# Tuning a minibinder against a MarR-type protein

The target was an HTH marR-type domain-containing protein from Intestinibaculum porci.

Target sequence: MFTAYDVHALTELILEKYTLAMKPLSKELHIPLKAVEILMFLANNPEHASAKEICDSLHMKSGIVSVHIDRLVEDGYLTRETSHADRRLISLRVTSKATPIKLKGQALQKQFLSDAFAGMSEEELTAFHQSIEKIVDNLQGMEG

Starting minibinder: MSDRQESLAFEALAAALSADEEEEIRELAAGMSEEERRDFRRRLERSDGPPPTEESRVASVLAFLFLLAQ

Predicted starting complex, target first:
Amino acid sequence: MFTAYDVHALTELILEKYTLAMKPLSKELHIPLKAVEILMFLANNPEHASAKEICDSLHMKSGIVSVHIDRLVEDGYLTRETSHADRRLISLRVTSKATPIKLKGQALQKQFLSDAFAGMSEEELTAFHQSIEKIVDNLQGMEG
Amino acid sequence: MSDRQESLAFEALAAALSADEEEEIRELAAGMSEEERRDFRRRLERSDGPPPTEESRVASVLAFLFLLAQ
Repeated sequence: MFTAYDVHALTELILEKYTLAMKPLSKELHIPLKAVEILMFLANNPEHASAKEICDSLHMKSGIVSVHIDRLVEDGYLTRETSHADRRLISLRVTSKATPIKLKGQALQKQFLSDAFAGMSEEELTAFHQSIEKIVDNLQGMEG
Repeated sequence: MSDRQESLAFEALAAALSADEEEEIRELAAGMSEEERRDFRRRLERSDGPPPTEESRVASVLAFLFLLAQ
């Protein structure tokens, strides 16, 4: 049975191994992993292109996000654009320089999943998916 | 699993990466001029957004696992 201690240990292990998996891209680009994550977020979510959406989705403080954005713009990965509807709103757009980063990041993420689930049988993977689905169904059925 | 579901799962995992804020601040500040550090401090003092907690990290990793099961 999983204890609360086991949940915390698994959390730290997953984060440690994910950080190691993504580090080659961060080192190649000479930019922090958080900046890589910001770029991938914006590339995957062009309709959610504000600093606030980055902060909310990635659980980052606005002061830190703003510095990452400044550097990404300076390095040519992002541009700032004013909104047509409200010129006080700043929209962030990825440039073509970011496309290889998105693709390499996605490839590293897929490899991480492949490694993490290595050796699982088809039955084990199906049971994992079905267990999660049942929990979701039960929670969605609760009065609320 | 669709590319969109995979992307959402990894965004949840990225949200959990906020654990070493002090080191991130130090690394960002290392190449800054005095004027830039003063500006950075002002941005930090006025910062908006959730601070990372142990509970929020666990919640983000659980979200990652749930989204992978979708």

Every structure and every effect on binding described here was predicted by computer, not measured.

## 1. L13F + S18R + E54D

The binder's Leu13 rested against target Ile14, Leu15 and Tyr18. Its Ser18 hydrogen-bonded to the backbone of target His59, and Glu54 to target His8.

The variant was predicted to bind much less strongly than the starting design. No reliable structure of the complex emerged. The bulkier phenylalanine and arginine may have crowded the interface, but the three mutations could not be separated.

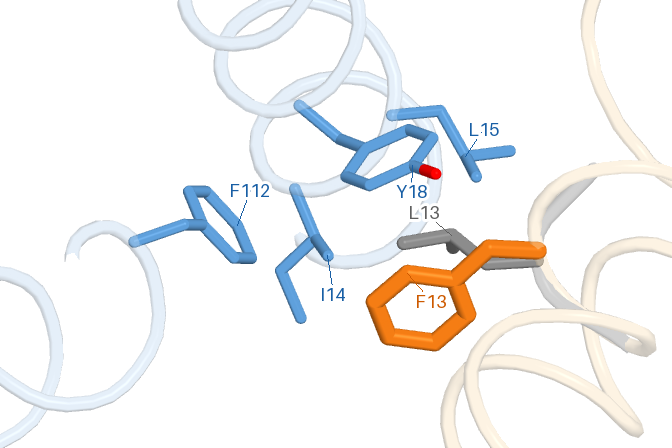
L13F beside target Ile14, Leu15, Tyr18 and Phe112, with the old side chain gray, the new one orange and the target's residues blue. Dashes in these pictures mark polar contacts in a single prediction; a bond that most other predictions lack is treated as absent in the text.

## 2. S56E + F66E + L68A

In the binder's fourth helix, Ser56 had no lasting target contact. Phe66 lay against target Ile132, Ile135 and Val136, and Leu68 against target Leu113 and Phe117.

Predicted affinity rose, making this the best design so far. Glu56 also had no lasting target contact, Glu66 kept Ile132 while sitting near the like-charged Glu133, and Ala68 kept Phe117. The binder's Leu65 and Gln70 newly reached target Phe128 and His129. Shedding bulk may have let the helix settle differently, though no single mutation could be credited.

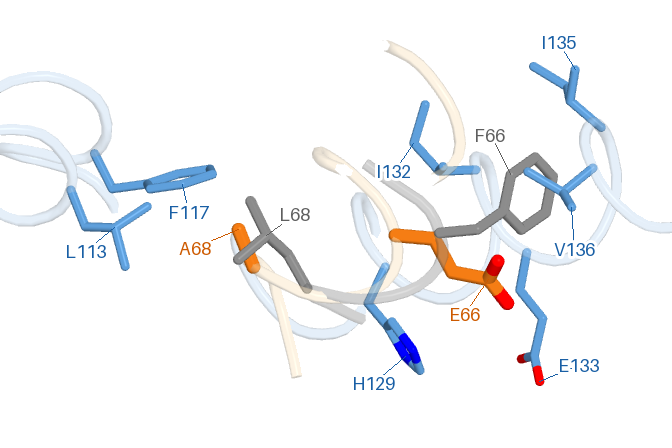
F66E + L68A with target Leu113, Phe117, Ile132, Glu133, Ile135 and Val136.

## 3. R43L + E54R + A68L

The binder's Arg43 lay across target Gly63 and Val67, hydrogen-bonded to Ser66 and formed a salt bridge with Asp70. Its Glu54 bonded to target His8, and Ala68 touched target Phe117.

Set against the best design so far, this variant was predicted to be a far weaker binder, and it had no dependable pose. Leucine cannot make arginine's polar bonds, so position 43 was a plausible cause, although either other mutation may have contributed.

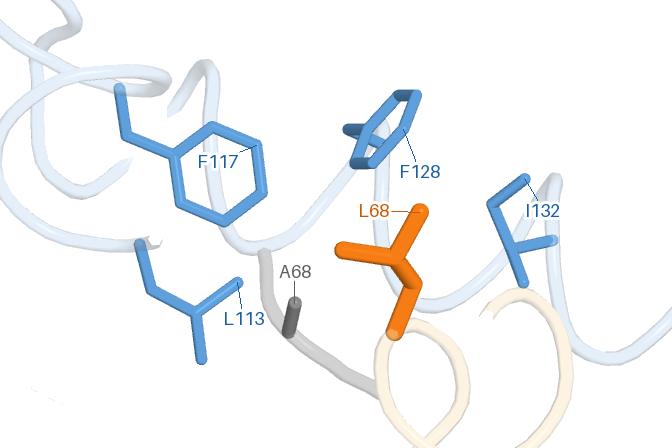
A68L with target Leu113, Phe117, Phe128 and Ile132.

## 4. R43V + P52T + A68I

The binder's Arg43, partner of target Ser66 and Asp70, was replaced again. Its loop residue Pro52 had only grazed target His59, while Ala68 touched target Phe117.

Together, the mutations pushed predicted binding downward. Val43 merely brushed Gly63, Thr52 still grazed His59, and Ile68 reached both Leu113 and Phe117. The extra hydrophobic contact probably could not repay the loss of arginine's bonds, and bulk at 68 may itself have been unhelpful.

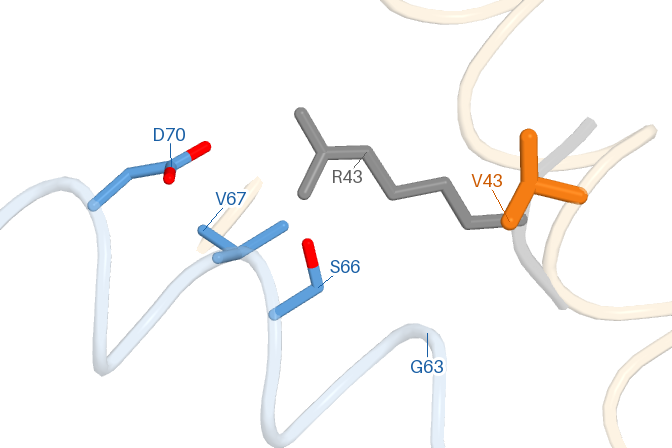
R43V with target Gly63, Ser66, Val67 and Asp70.

## 5. R4K + F40I + A69P

The binder's Arg4 hydrogen-bonded to target Asn45, Phe40 leaned on target Val67, and Ala69 sat against target Phe128 and His129.

The expected effect on affinity was severely detrimental. The complex could not be modelled with confidence. Proline lacks the backbone NH that a helix needs and may have distorted the end of helix 4, but the other mutations remained suspects too.

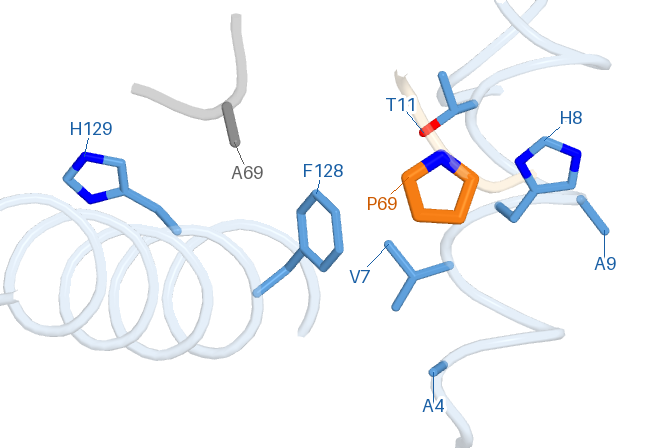
A69P, laid onto the earlier design's pose, with target residues including His8, Thr11, Phe128 and His129.

## 6. L17F

In helix 1, the binder's Leu17 nestled among target Leu15, Tyr18 and Leu33.

The L17F variant was predicted to bind less strongly. Phe17 kept those neighbors and added Lys34, but the binder's Ser7 and Ser18 lost hydrogen bonds to target Asn44 and the Leu58 backbone. The larger ring may have nudged the helix, gaining contact locally at a cost elsewhere.

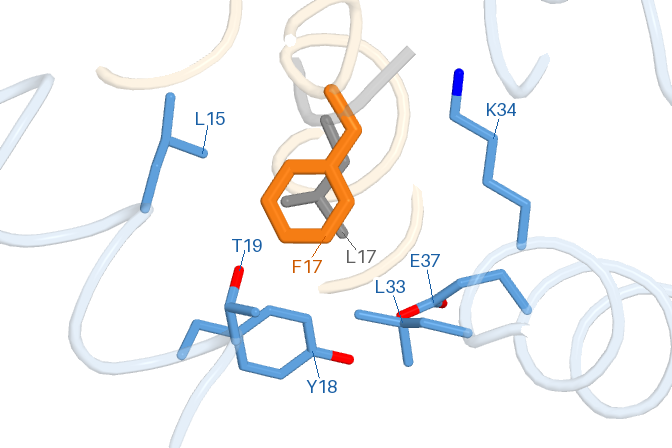
L17F with target Leu15, Tyr18, Leu33 and Lys34.

## 7. E11K + E66F + A69D

The binder's Glu11 touched target Phe41 and hydrogen-bonded to Asn45. Its Glu66 lay on target Ile132, and Ala69 on target Phe128 and His129.

Predicted affinity fell sharply. Lys11 kept only Phe41, and the binder's Arg4 also lost its bond to Asn45. Phe66 touched Phe128 and Ile132, while Asp69 and the binder's Leu65 both left Phe128. Lost bonds to Asn45 and a new charge beside a hydrophobic patch were both plausible causes.

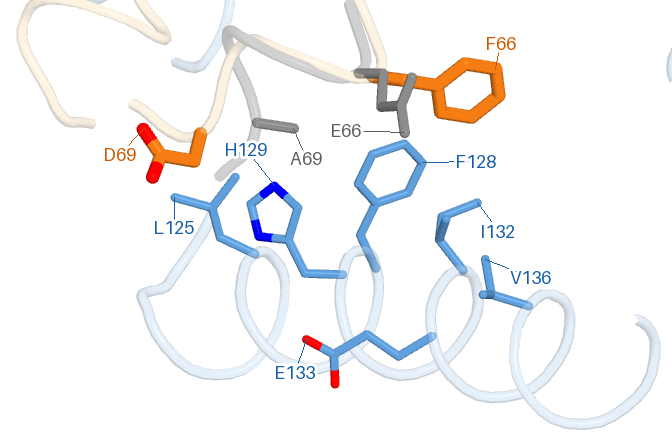
E66F + A69D with target Phe128, His129, Ile132 and Glu133.

## 8. F40Y

The binder's Phe40, in helix 3, rested on target Val67.

Compared with the best design so far, F40Y was modelled as a weaker binder. Tyr40 touched both Val67 and Ile64, but the binder's Ile25 lost its hold on Ile64. The added hydroxyl found no hydrogen-bond partner on the target and may simply have crowded a nonpolar spot.

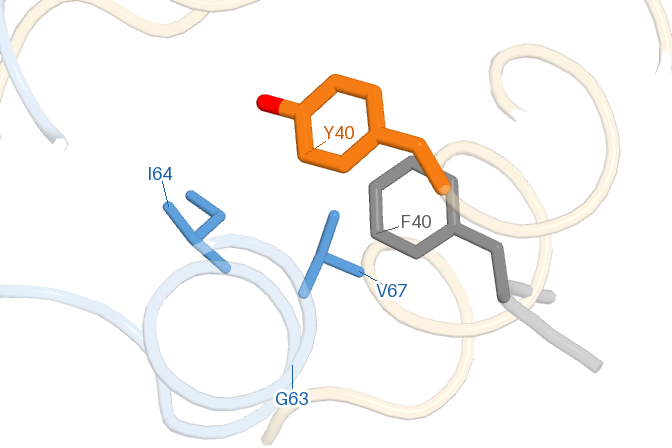
F40Y with target Gly63, Ile64 and Val67.

## 9. P50G

The binder's Pro50, in the loop between helices 3 and 4, made only glancing contact with target Lys61.

P50G moved predicted binding upward and was carried forward. Gly50 just skimmed His59 and Lys61, and the binder's Ser7 and Leu17 each lost an interaction, so the contacts did not explain the gain. Glycine's backbone freedom may have let the loop relax.

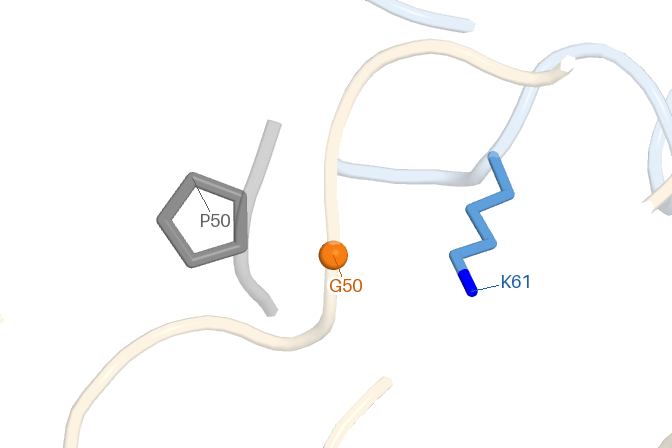
P50G beside target Lys61.

## 10. E54S

The binder's Glu54 touched and hydrogen-bonded to target His8, close to the like-charged Glu12.

Essentially no effect on affinity was expected, and Glu54 stayed. Ser54 preserved the hydrogen bond, and the binder's Val58 gained contact with target Val7 and His8. A small polar side chain seemed sufficient here, and removing the charge brought no clear benefit.

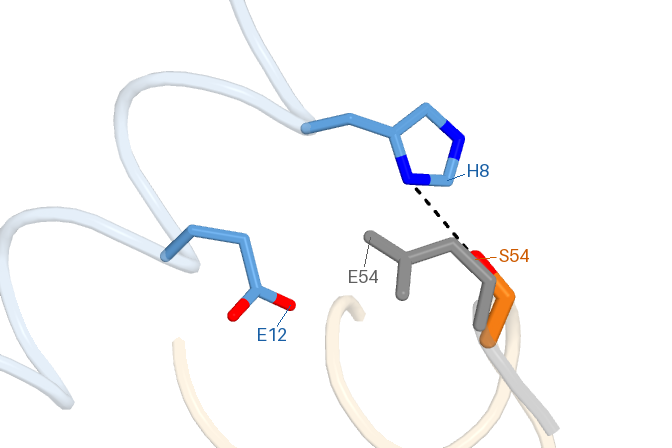
E54S with target His8 and Glu12.

## 11. E24D

In helix 2, the binder's Glu24 lay against target Lys34 and Ile64 and hydrogen-bonded to His68.

The E24D variant was predicted to bind more strongly, and it became the best design so far. Asp24 kept Lys34 and the hydrogen bond, and now lay against His68 instead of Ile64. The binder's Phe40 reached Ile64, its Leu17 regained target Leu15, and its Ala14 backbone bonded to Lys34. Shortening the acid by one carbon may have allowed a snugger fit.

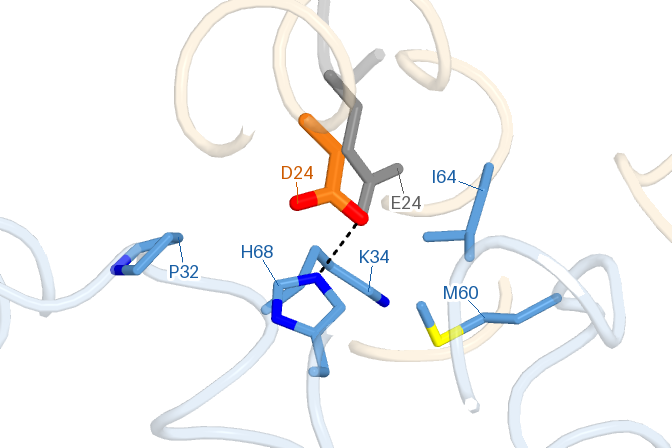
E24D with target Lys34, Ile64 and His68.

## 12. L28D

The binder's Leu28 sat against target Val67, His68 and Arg71, with its backbone hydrogen-bonded to Arg71.

Computed affinity dropped steeply. Asp28 kept the backbone bond and added a hydrogen bond to His68, but leucine's packing was gone. The binder's Ala14 and Ser18 also lost their bonds to target Lys34. Despite the positive arginine nearby, this site seemed to need a hydrophobic side chain.

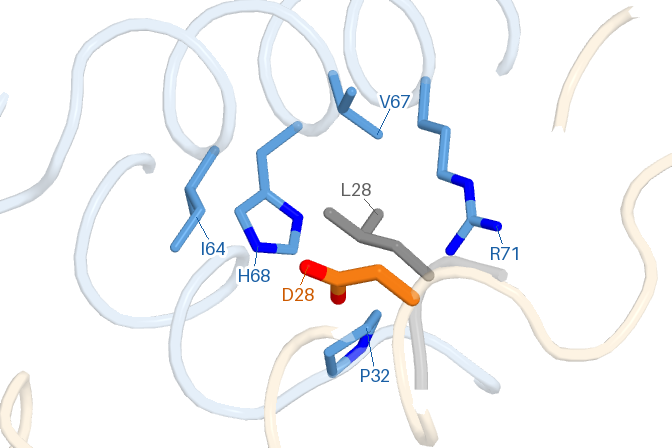
L28D with target Val67, His68 and Arg71.

## 13. S47N

The binder's loop residue Ser47 touched target Lys61 and hydrogen-bonded to the backbone of Gly63.

Next to the best design so far, S47N was predicted to be a much weaker binder. Asn47 held no lasting contact, and the binder's neighboring Asp48 lost its backbone bonds to target Ser62. Asparagine was probably too large for a spot where the two backbones came so close.

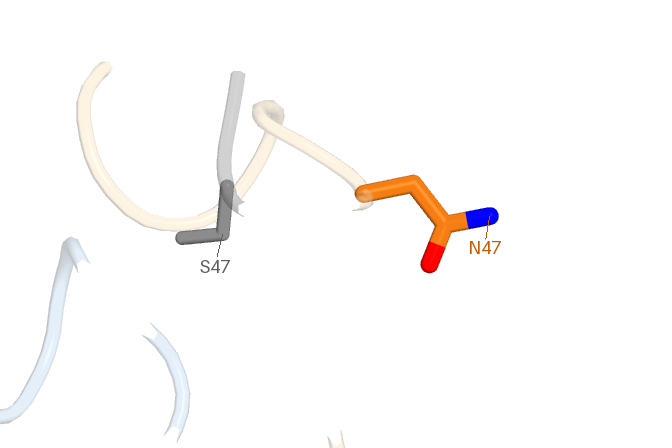
S47N, with the old binder laid onto the new pose and no target residue near enough to draw.

## 14. D48N

The binder's Asp48 used its backbone to hydrogen-bond with target Ser62.

D48N pushed modelled binding down. Asn48 kept those bonds, and although the binder's Arg57 lost touch with target Thr11, the contacts offered no clear explanation. The negative charge may have helped shape the loop or complemented the nearby target Lys61.

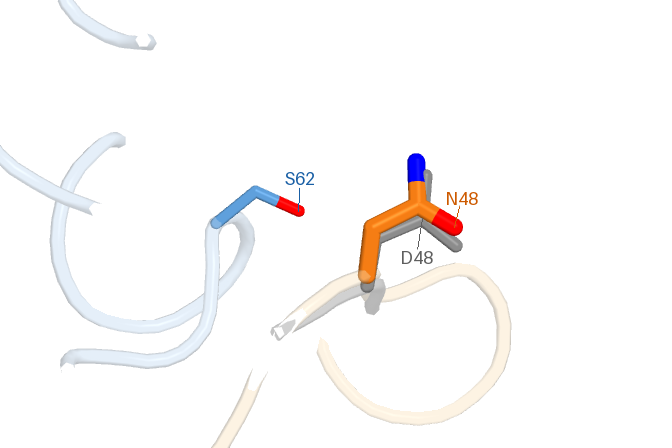
D48N beside target Ser62.

## 15. L28N

The binder's Leu28, seated against target Val67, His68 and Arg71, was this time replaced with a neutral polar residue.

The predicted effect on affinity was strongly detrimental. Asn28 ended up at target Ser26 and Pro32, suggesting that the binder had shifted, and the binder's Ala14 and Ser18 again lost their bonds to target Lys34. Since aspartate and asparagine both fared badly, lost hydrophobic packing was a likelier cause than charge.

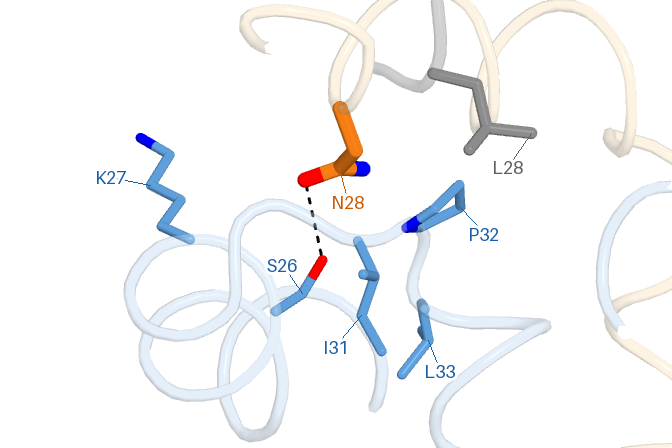
L28N, with the old binder laid onto the new pose, near target Ser26, Lys27 and Pro32.

## 16. G50Q + L62F + F64Y

The binder's Gly50 skimmed target His59, Met60 and Lys61, and its Leu62 grazed target Ile132. Its Phe64 nestled against target Ile14, Phe112 and Leu113.

The variant was expected to bind far less strongly. None of the new residues kept a lasting contact, and the binder's distant Asp3 lost its salt bridge to target Lys110. A hydroxyl in Phe64's hydrophobic pocket could have been disruptive, but so could added bulk at 50 or 62.

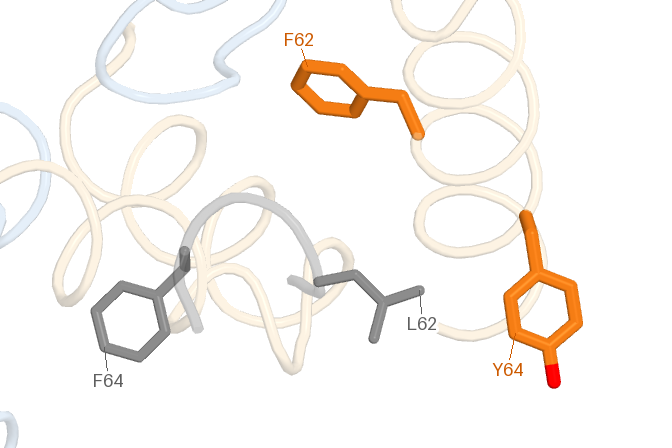
F64Y + L62F, with the old binder laid onto the new pose and no target residue near enough to draw.

## The best design and what the target wants

The best design overall came from variant 11 and carried E24D + P50G + S56E + F66E + L68A. It was predicted to bind far better than the starting design, with a confidently modelled interface.

Final sequence: MSDRQESLAFEALAAALSADEEEDIRELAAGMSEEERRDFRRRLERSDGGPPTEEERVASVLAFLELAAQ

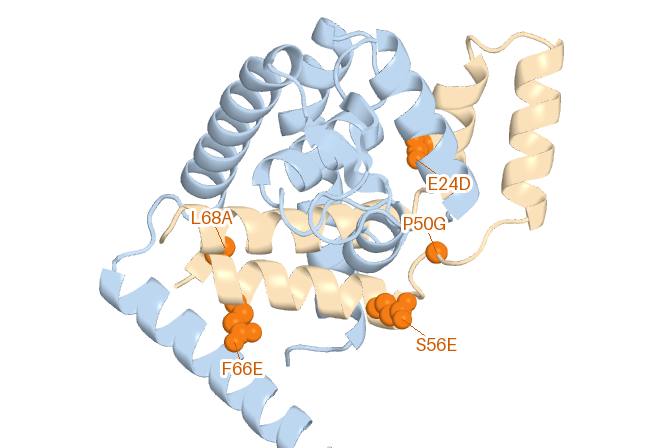
The final complex, with the target pale blue, the binder pale orange and the side chains that differ from the start as orange spheres.

The predictions favored a hydrophobic center, with binder Phe10, Leu13, Leu17, Val61, Phe64 and Leu65 covering target Ile14, Leu15, Tyr18, Phe112, Leu113 and Phe128. At a second patch, around target Ile64, Val67 and His68, they favored leucine at binder position 28, phenylalanine at 40 and the shorter acid, aspartate, at 24.

The binder's loop did best with a small Ser47 and an acidic Asp48 against target Lys61 to Gly63, and with glycine at 50. Position 54 accepted glutamate or serine as a partner for target His8. Binder Arg43, bonded to target Ser66 and Asp70, and binder Arg4 and Glu11, bonded to target Asn45, also looked worth keeping, though they were only changed in combination. Glu56, Glu66 and Ala68 were likewise favored only as a set.

The predictions argued against polar residues at binder position 28, asparagine at 47 or 48, and larger side chains at 17 or 40. A new local contact was a poor guide by itself, because several came at the expense of interactions elsewhere.